User: The target is sulfopyruvate decarboxylase subunit beta, from Bacillaceae.

Target sequence: MDRDECIELIIQKSKGLPVIFTTGYTCRAAYNIMDLDRHFYMVGSMGMAASIGIGLAIGENDSVVIVDGDGSLLMNPSNLFLASSLKLKNLIHIVLDNGQYESTGGQATMSKHFRFDDIAKAIGYSSTQKVSCKQELNNTLTNAIVDQQGPTFIWALTCPSTTNENLGPRINIPLHKITERFRASML

Starting minibinder: MRRYKDDEAAIAARNAYELFKAVGGDKDSAENAISMAEFFKDNTDSEKSKKLVRHYIRLILKYL

Folding the sequences together gives this model.
């Protein structure tokens, strides 16, 4: 699956829901595809998107969508234990996995050695799915949003995008403005 | 958003603090963590949880 096509599909299916995007190219791609007030773009070190999303899901009735990367997940896998222990039915945790740290120049990750869907299941995620095409992602995400029988883990296998050079401009909204609009949209 | 009950806001803020530390404690991560912890605090009626959230915010600020 092309990464940017996955992000576009996720945005379209998640319209009206809070979506937390992991730092790096994921945020830039999401911003240039369609920027919405309920999009939270992480900055700084990778690994925090899931922690923010979990905190929101505890207090939110609607689904909360995390768009994570395999490098970001490997940085802080402890979020899987917290989400499972809290039984967050409305949490949808999507990991876009191309086997690289794209924000650091495409260094290989350990993701090719592991079945992240099986790991999430063993930790106690109620719904886990490996998806490798847009139809599978669409069906899995649509059902997760409707059913709220999570925590849901979606392991999405992506191809390295050849369109990184064509992502469009960098996000030029200051972090405090992104945060202010996001918090207001959640009220 | 519903109100956070019991210690839910404190759990959310503690997790944000602990993960902020794990990622290396940079300024942008701190800004994200503090802003969201303030949001968690604003959405609870528990004074005990508010005190704990303020404690985690102070810890993030000291790390910087």

Expert: All structures and effects of swaps here are computed predictions, not measurements.

User: The first trial is Glu8Gln, in the binder's first helix, where glutamate rests against target Ile58. What happens?

Expert: Predicted affinity falls, so the start remains the incumbent. Glutamine still touches Ile58, but binder Asn15 loses its hydrogen bond to target Asn79, and binder Met1 loses some packing. The local contact doesn't explain the decline.

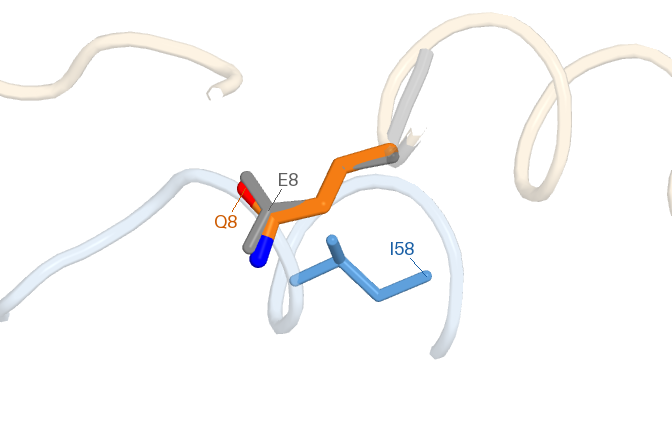
Glu8Gln beside target Ile58, with the old side chain gray, the new one orange and target residues blue. The close-ups each come from a single predicted structure, whose polar contacts are dashed; the description keeps to bonds found in a majority of the models.

User: What about Val23Ile with Asn32Gln? Binder Val23 touches target Ser45, Gly47 and Met48, while Asn32, in the binder's second helix, meets target Phe40, Met42 and Leu175.

Expert: Predicted affinity rises sharply, and both swaps carry forward. Ile23 sits against Ser45 and Met48. Gln32 adds contact with target Val43 and Thr179 and hydrogen-bonds to the target backbone at Tyr41 and Val43. Its extra carbon probably brings the amide within reach, though neither swap can be credited alone.

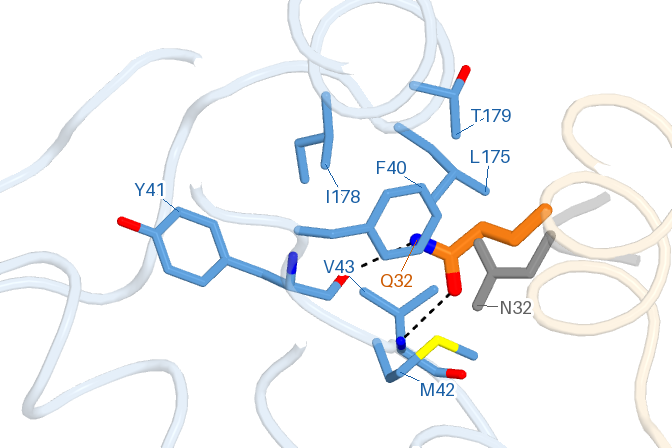
Asn32Gln among target Phe40, Tyr41, Met42, Val43, Leu175 and Thr179.

User: In the second helix, binder Ser35 hydrogen-bonds to target Thr179 and Arg183. How does Ser35Tyr fare?

Expert: It decreases predicted affinity, so serine stays. The ring lies against target His176 and Thr179, but the hydrogen bonds disappear. A small hydroxyl side chain seems to match this spacing better.

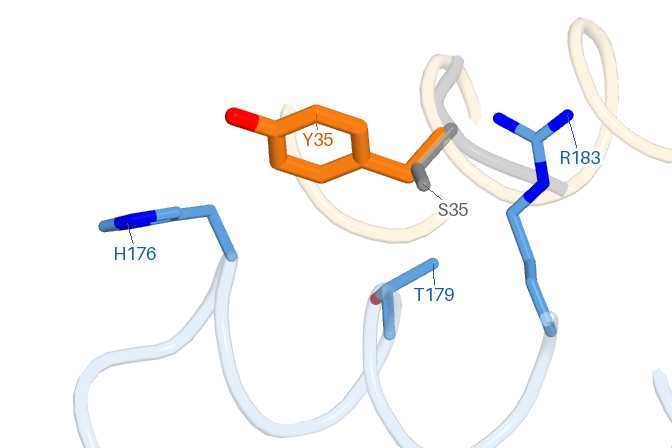
Ser35Tyr with target His176, Thr179 and Arg183.

User: And Met1Arg with Leu59Ile? Binder Met1, in the opening loop, touches target Gly59, Glu60 and Met186. Binder Leu59, in the third helix, has no stable target contact.

Expert: Predicted affinity falls, and neither is kept. Arg1 only grazes target Gly59 and Asn61, Ile59 stays off the interface, and binder Met36 and Phe40 lose contact with target Leu56. That lost hydrophobic packing may matter, but either swap could be responsible.

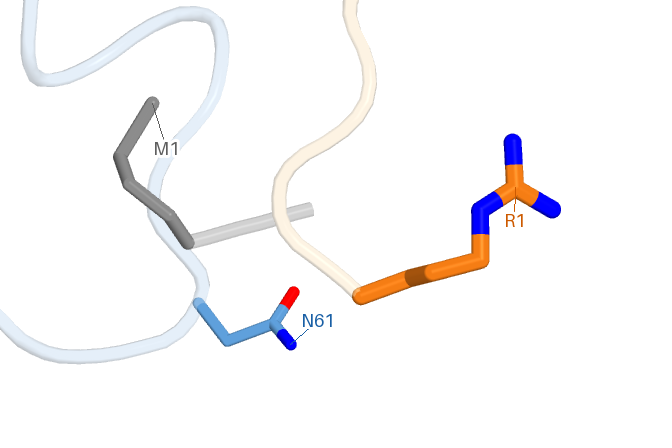
Met1Arg near target Asn61, with the old binder overlaid on the new pose.

User: What does Gln32Trp do? The binder's glutamine bonds to the backbone of target Tyr41 and Val43 and nestles among their neighbors.

Expert: Predicted affinity falls steeply, leaving the incumbent in place. The variant cannot be positioned reliably, so its contacts are unknown. Tryptophan is probably too bulky, and it cannot both donate and accept hydrogen bonds as the amide does.

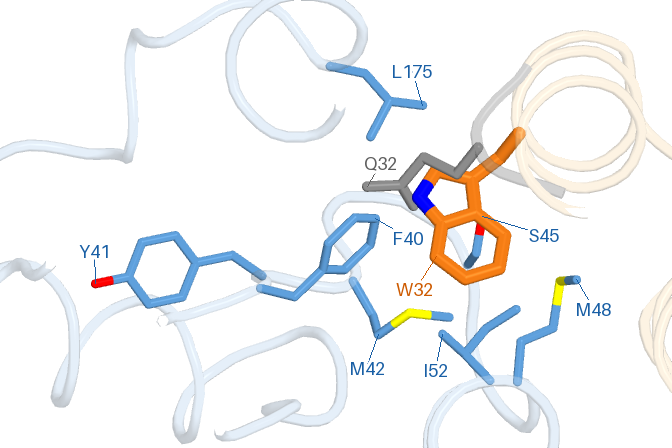
Gln32Trp with target Phe40, Tyr41, Met42, Met48 and Leu175.

User: Binder Arg2 hydrogen-bonds to the target backbone at Ile58 and Gly59. What follows from Arg2Lys?

Expert: Predicted affinity is about the same, and arginine stays. Lysine gives up those bonds and leans on target Glu60, while binder Met1 loses packing. These loop contacts may contribute little.

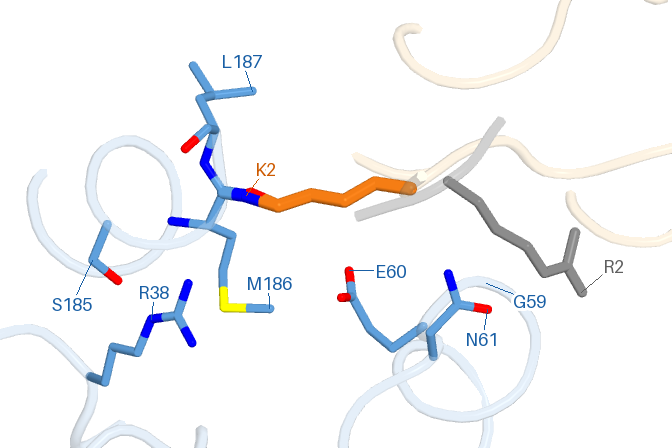
Arg2Lys near target Gly59, Glu60, Asn61 and Met186.

User: How about Leu61Lys, in the binder's third helix, where leucine makes no lasting target contact?

Expert: Predicted affinity increases, making this the incumbent. Lysine has no steady target partner either, and binder Ile23 loses contact with target Met48, so the contacts don't explain the gain. Lysine might simply suit the binder's own surface better.

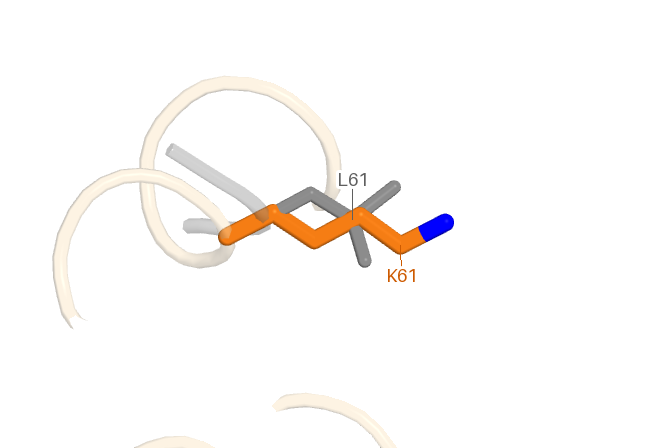
Leu61Lys, with no target residue close enough to draw.

User: In the first helix, binder Phe20 rests on target Met48. What does Phe20Leu change?

Expert: Predicted affinity holds level, and the swap is set aside. Leucine only brushes Met48, but binder Ile23 gains contact with target Ser45 and Met48, and binder Ser29 bonds to the backbone of target Val43. The aromatic ring appears dispensable.

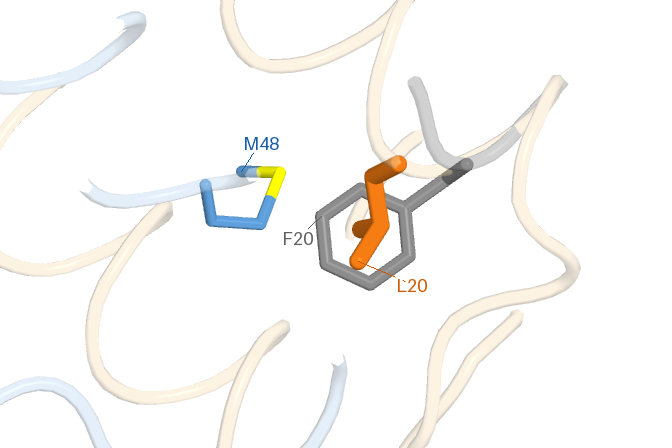
Phe20Leu beside target Met48.

User: Suppose Phe39Asp and Phe40Leu come together in the second helix. Binder Phe39 touches target Leu56, Arg183, Met186 and Leu187, and binder Phe40 touches target Gly55 and Leu56.

Expert: Predicted affinity decreases greatly, and both phenylalanines stay. No dependable arrangement of the complex emerges. Placing a short, charged aspartate in a largely hydrophobic patch is a plausible cause, though the leucine's share cannot be separated.

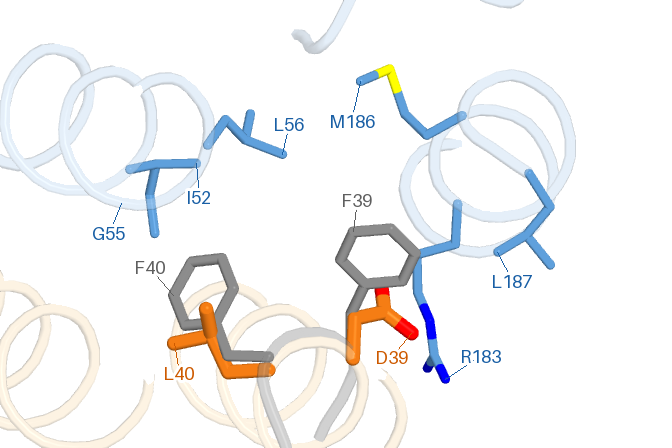
Phe39Asp and Phe40Leu overlaid on the earlier design's pose, near target Gly55, Leu56, Arg183, Met186 and Leu187.

User: What about Ala16Val with Gly25Glu? The binder's first-helix Ala16 skims target Met48 and Ser51, and its loop residue Gly25 just reaches target Ser45.

Expert: There is little change in predicted affinity, so neither carries forward. Val16 fits against target Ser51 and Ile52, while Glu25 finds no steady partner. Binder Leu19 shifts from target Gly47 and Met48 toward Ser51, suggesting that packing is merely redistributed.

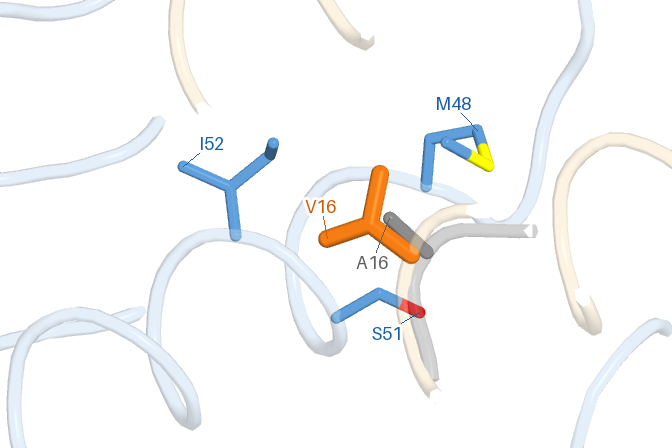
Ala16Val with target Met48, Ser51 and Ile52.

User: In the incumbent's first helix, Leu19 lies against target Gly47, Met48 and Asn76. How does Leu19Ser compare?

Expert: Predicted affinity rises, and Ser19 joins the incumbent. It keeps the Met48 contact and hydrogen-bonds to target Ser51 and Asn76, while binder Ile23 settles against target Ser45, Gly47 and Met48. The small hydroxyl likely satisfies these polar partners and leaves room for neighboring packing.

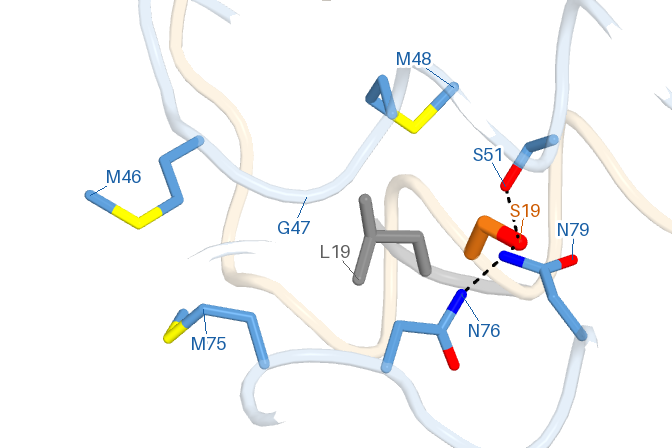
Leu19Ser among target Gly47, Met48, Ser51 and Asn76.

User: And Ala33Val with Phe39His? In the binder's second helix, Ala33 grazes target Met48 and Ile52, while Phe39 covers target Leu56, Arg183, Met186 and Leu187.

Expert: Predicted affinity hardly moves, and the incumbent stands. Val33 meets Met48, and His39 retains Arg183 and Met186 but loses both leucines. A flat ring may preserve enough packing, or valine may offset a loss.

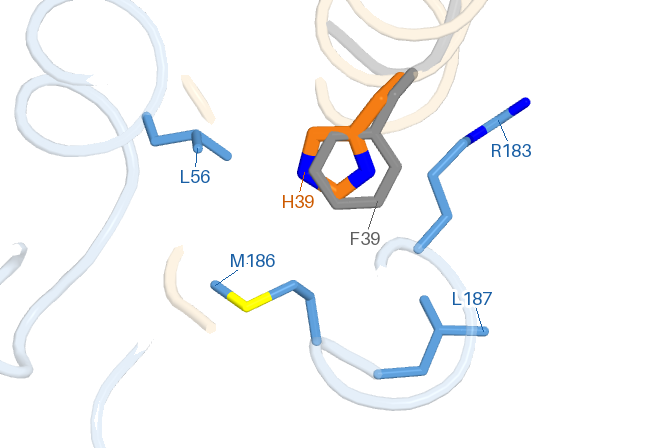
Phe39His with target Leu56, Arg183, Met186 and Leu187.

User: What does Met1Arg do alone? The binder's methionine still touches target Gly59, Glu60 and Met186.

Expert: Predicted affinity is essentially unchanged, and methionine stays. Arginine only brushes target Asn61, so methionine's contacts seem expendable. The earlier decline with this swap may reflect Leu59Ile or the pairing, although the incumbent has changed since that trial.

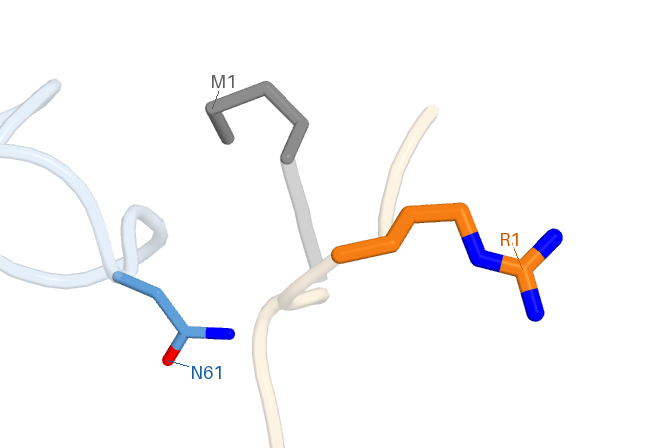
Met1Arg beside target Asn61, with the old binder superimposed on the new pose.

User: How does Phe39Tyr fare, where the binder's ring sits among target Leu56, Arg183, Met186 and Leu187?

Expert: It leaves predicted affinity about level and is not kept. Tyrosine holds those contacts except Leu187 and hydrogen-bonds to target Glu60, while binder Met1 loses its backbone bond to that glutamate. The new bond may just replace the old.

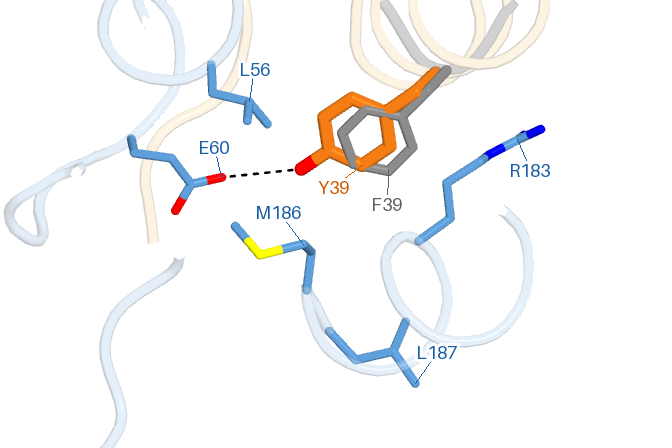
Phe39Tyr with target Leu56, Glu60, Arg183, Met186 and Leu187.

User: What if Met1Arg is paired with Glu8Asp? Binder Met1 meets target Gly59, Glu60 and Met186, and binder Glu8 meets target Ile58.

Expert: Predicted affinity stays much the same, so neither is adopted. Asp8 keeps the Ile58 contact and the negative charge, while Arg1 disengages. Binder Arg2 loses its bonds, but binder Arg3 forms a salt bridge with Glu60 and bonds to the backbone of Met186. The loop apparently has several comparable ways to sit.

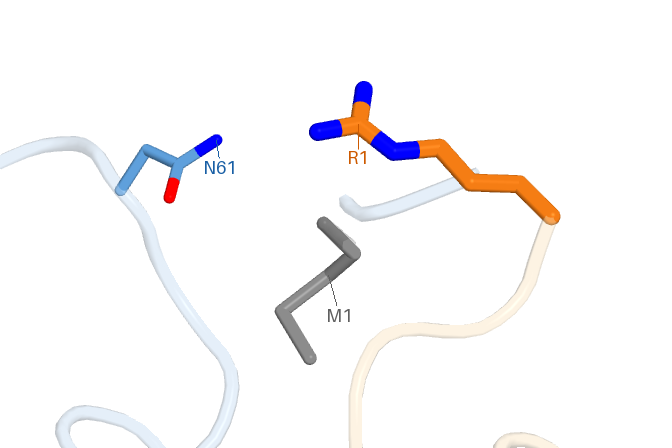
Met1Arg and target Asn61, with the old binder placed on the new pose.

User: With Ser19 in place, binder Phe20 still rests on target Met48. What does Phe20Leu do now?

Expert: Again predicted affinity is steady, and phenylalanine stays. Leucine now sits against Met48, and binder Ser29 bonds to the target backbone at Val43 and Ser45, while binder Asp26 loses a bond to Ser45. Either hydrophobic side chain seems adequate.

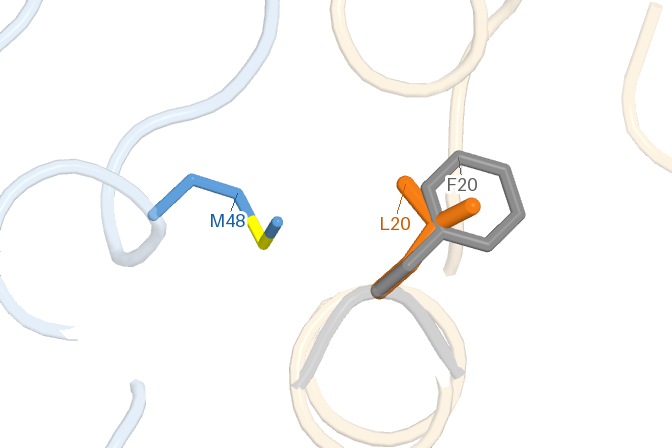
Phe20Leu next to target Met48.

User: Which variant ranks best overall?

Expert: The incumbent carrying Val23Ile, Asn32Gln, Leu61Lys and Leu19Ser. Its predicted affinity is far above the start's, and its interface is confidently modelled.

Its sequence: MRRYKDDEAAIAARNAYESFKAIGGDKDSAEQAISMAEFFKDNTDSEKSKKLVRHYIRLIKKYL

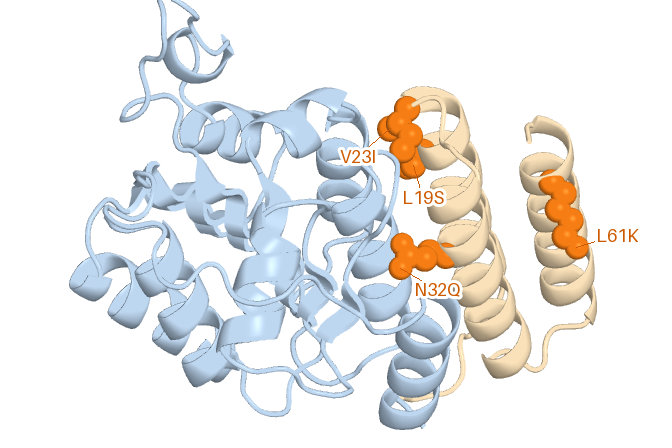
The final complex, with the target pale blue, the binder pale orange and side chains that differ from the start as orange spheres.

User: What does this target want from a binder?

Expert: The predictions favor well-sized polar side chains beside hydrophobic packing. Binder Gln32 reaches the backbone of target Tyr41 and Val43, and binder Ile23 covers the target around Ser45 and Met48, although their gain is seen only together. Small hydroxyls suit binder position 19, facing target Ser51 and Asn76, and position 35, facing target Thr179 and Arg183.

Binder Met36, Phe39 and Phe40 cover the hydrophobic patch around target Leu56. Position 39 appears to want a ring, accepting tyrosine or, alongside Ala33Val, histidine. Elsewhere on the binder, position 20 takes leucine or phenylalanine, the opening loop seems adaptable, and lysine is favored at 61 for reasons the contacts don't reveal.

The predictions argue against tryptophan at binder position 32, tyrosine at 35, glutamine in place of the acid at 8, and trading the rings at 39 and 40 for aspartate and leucine together.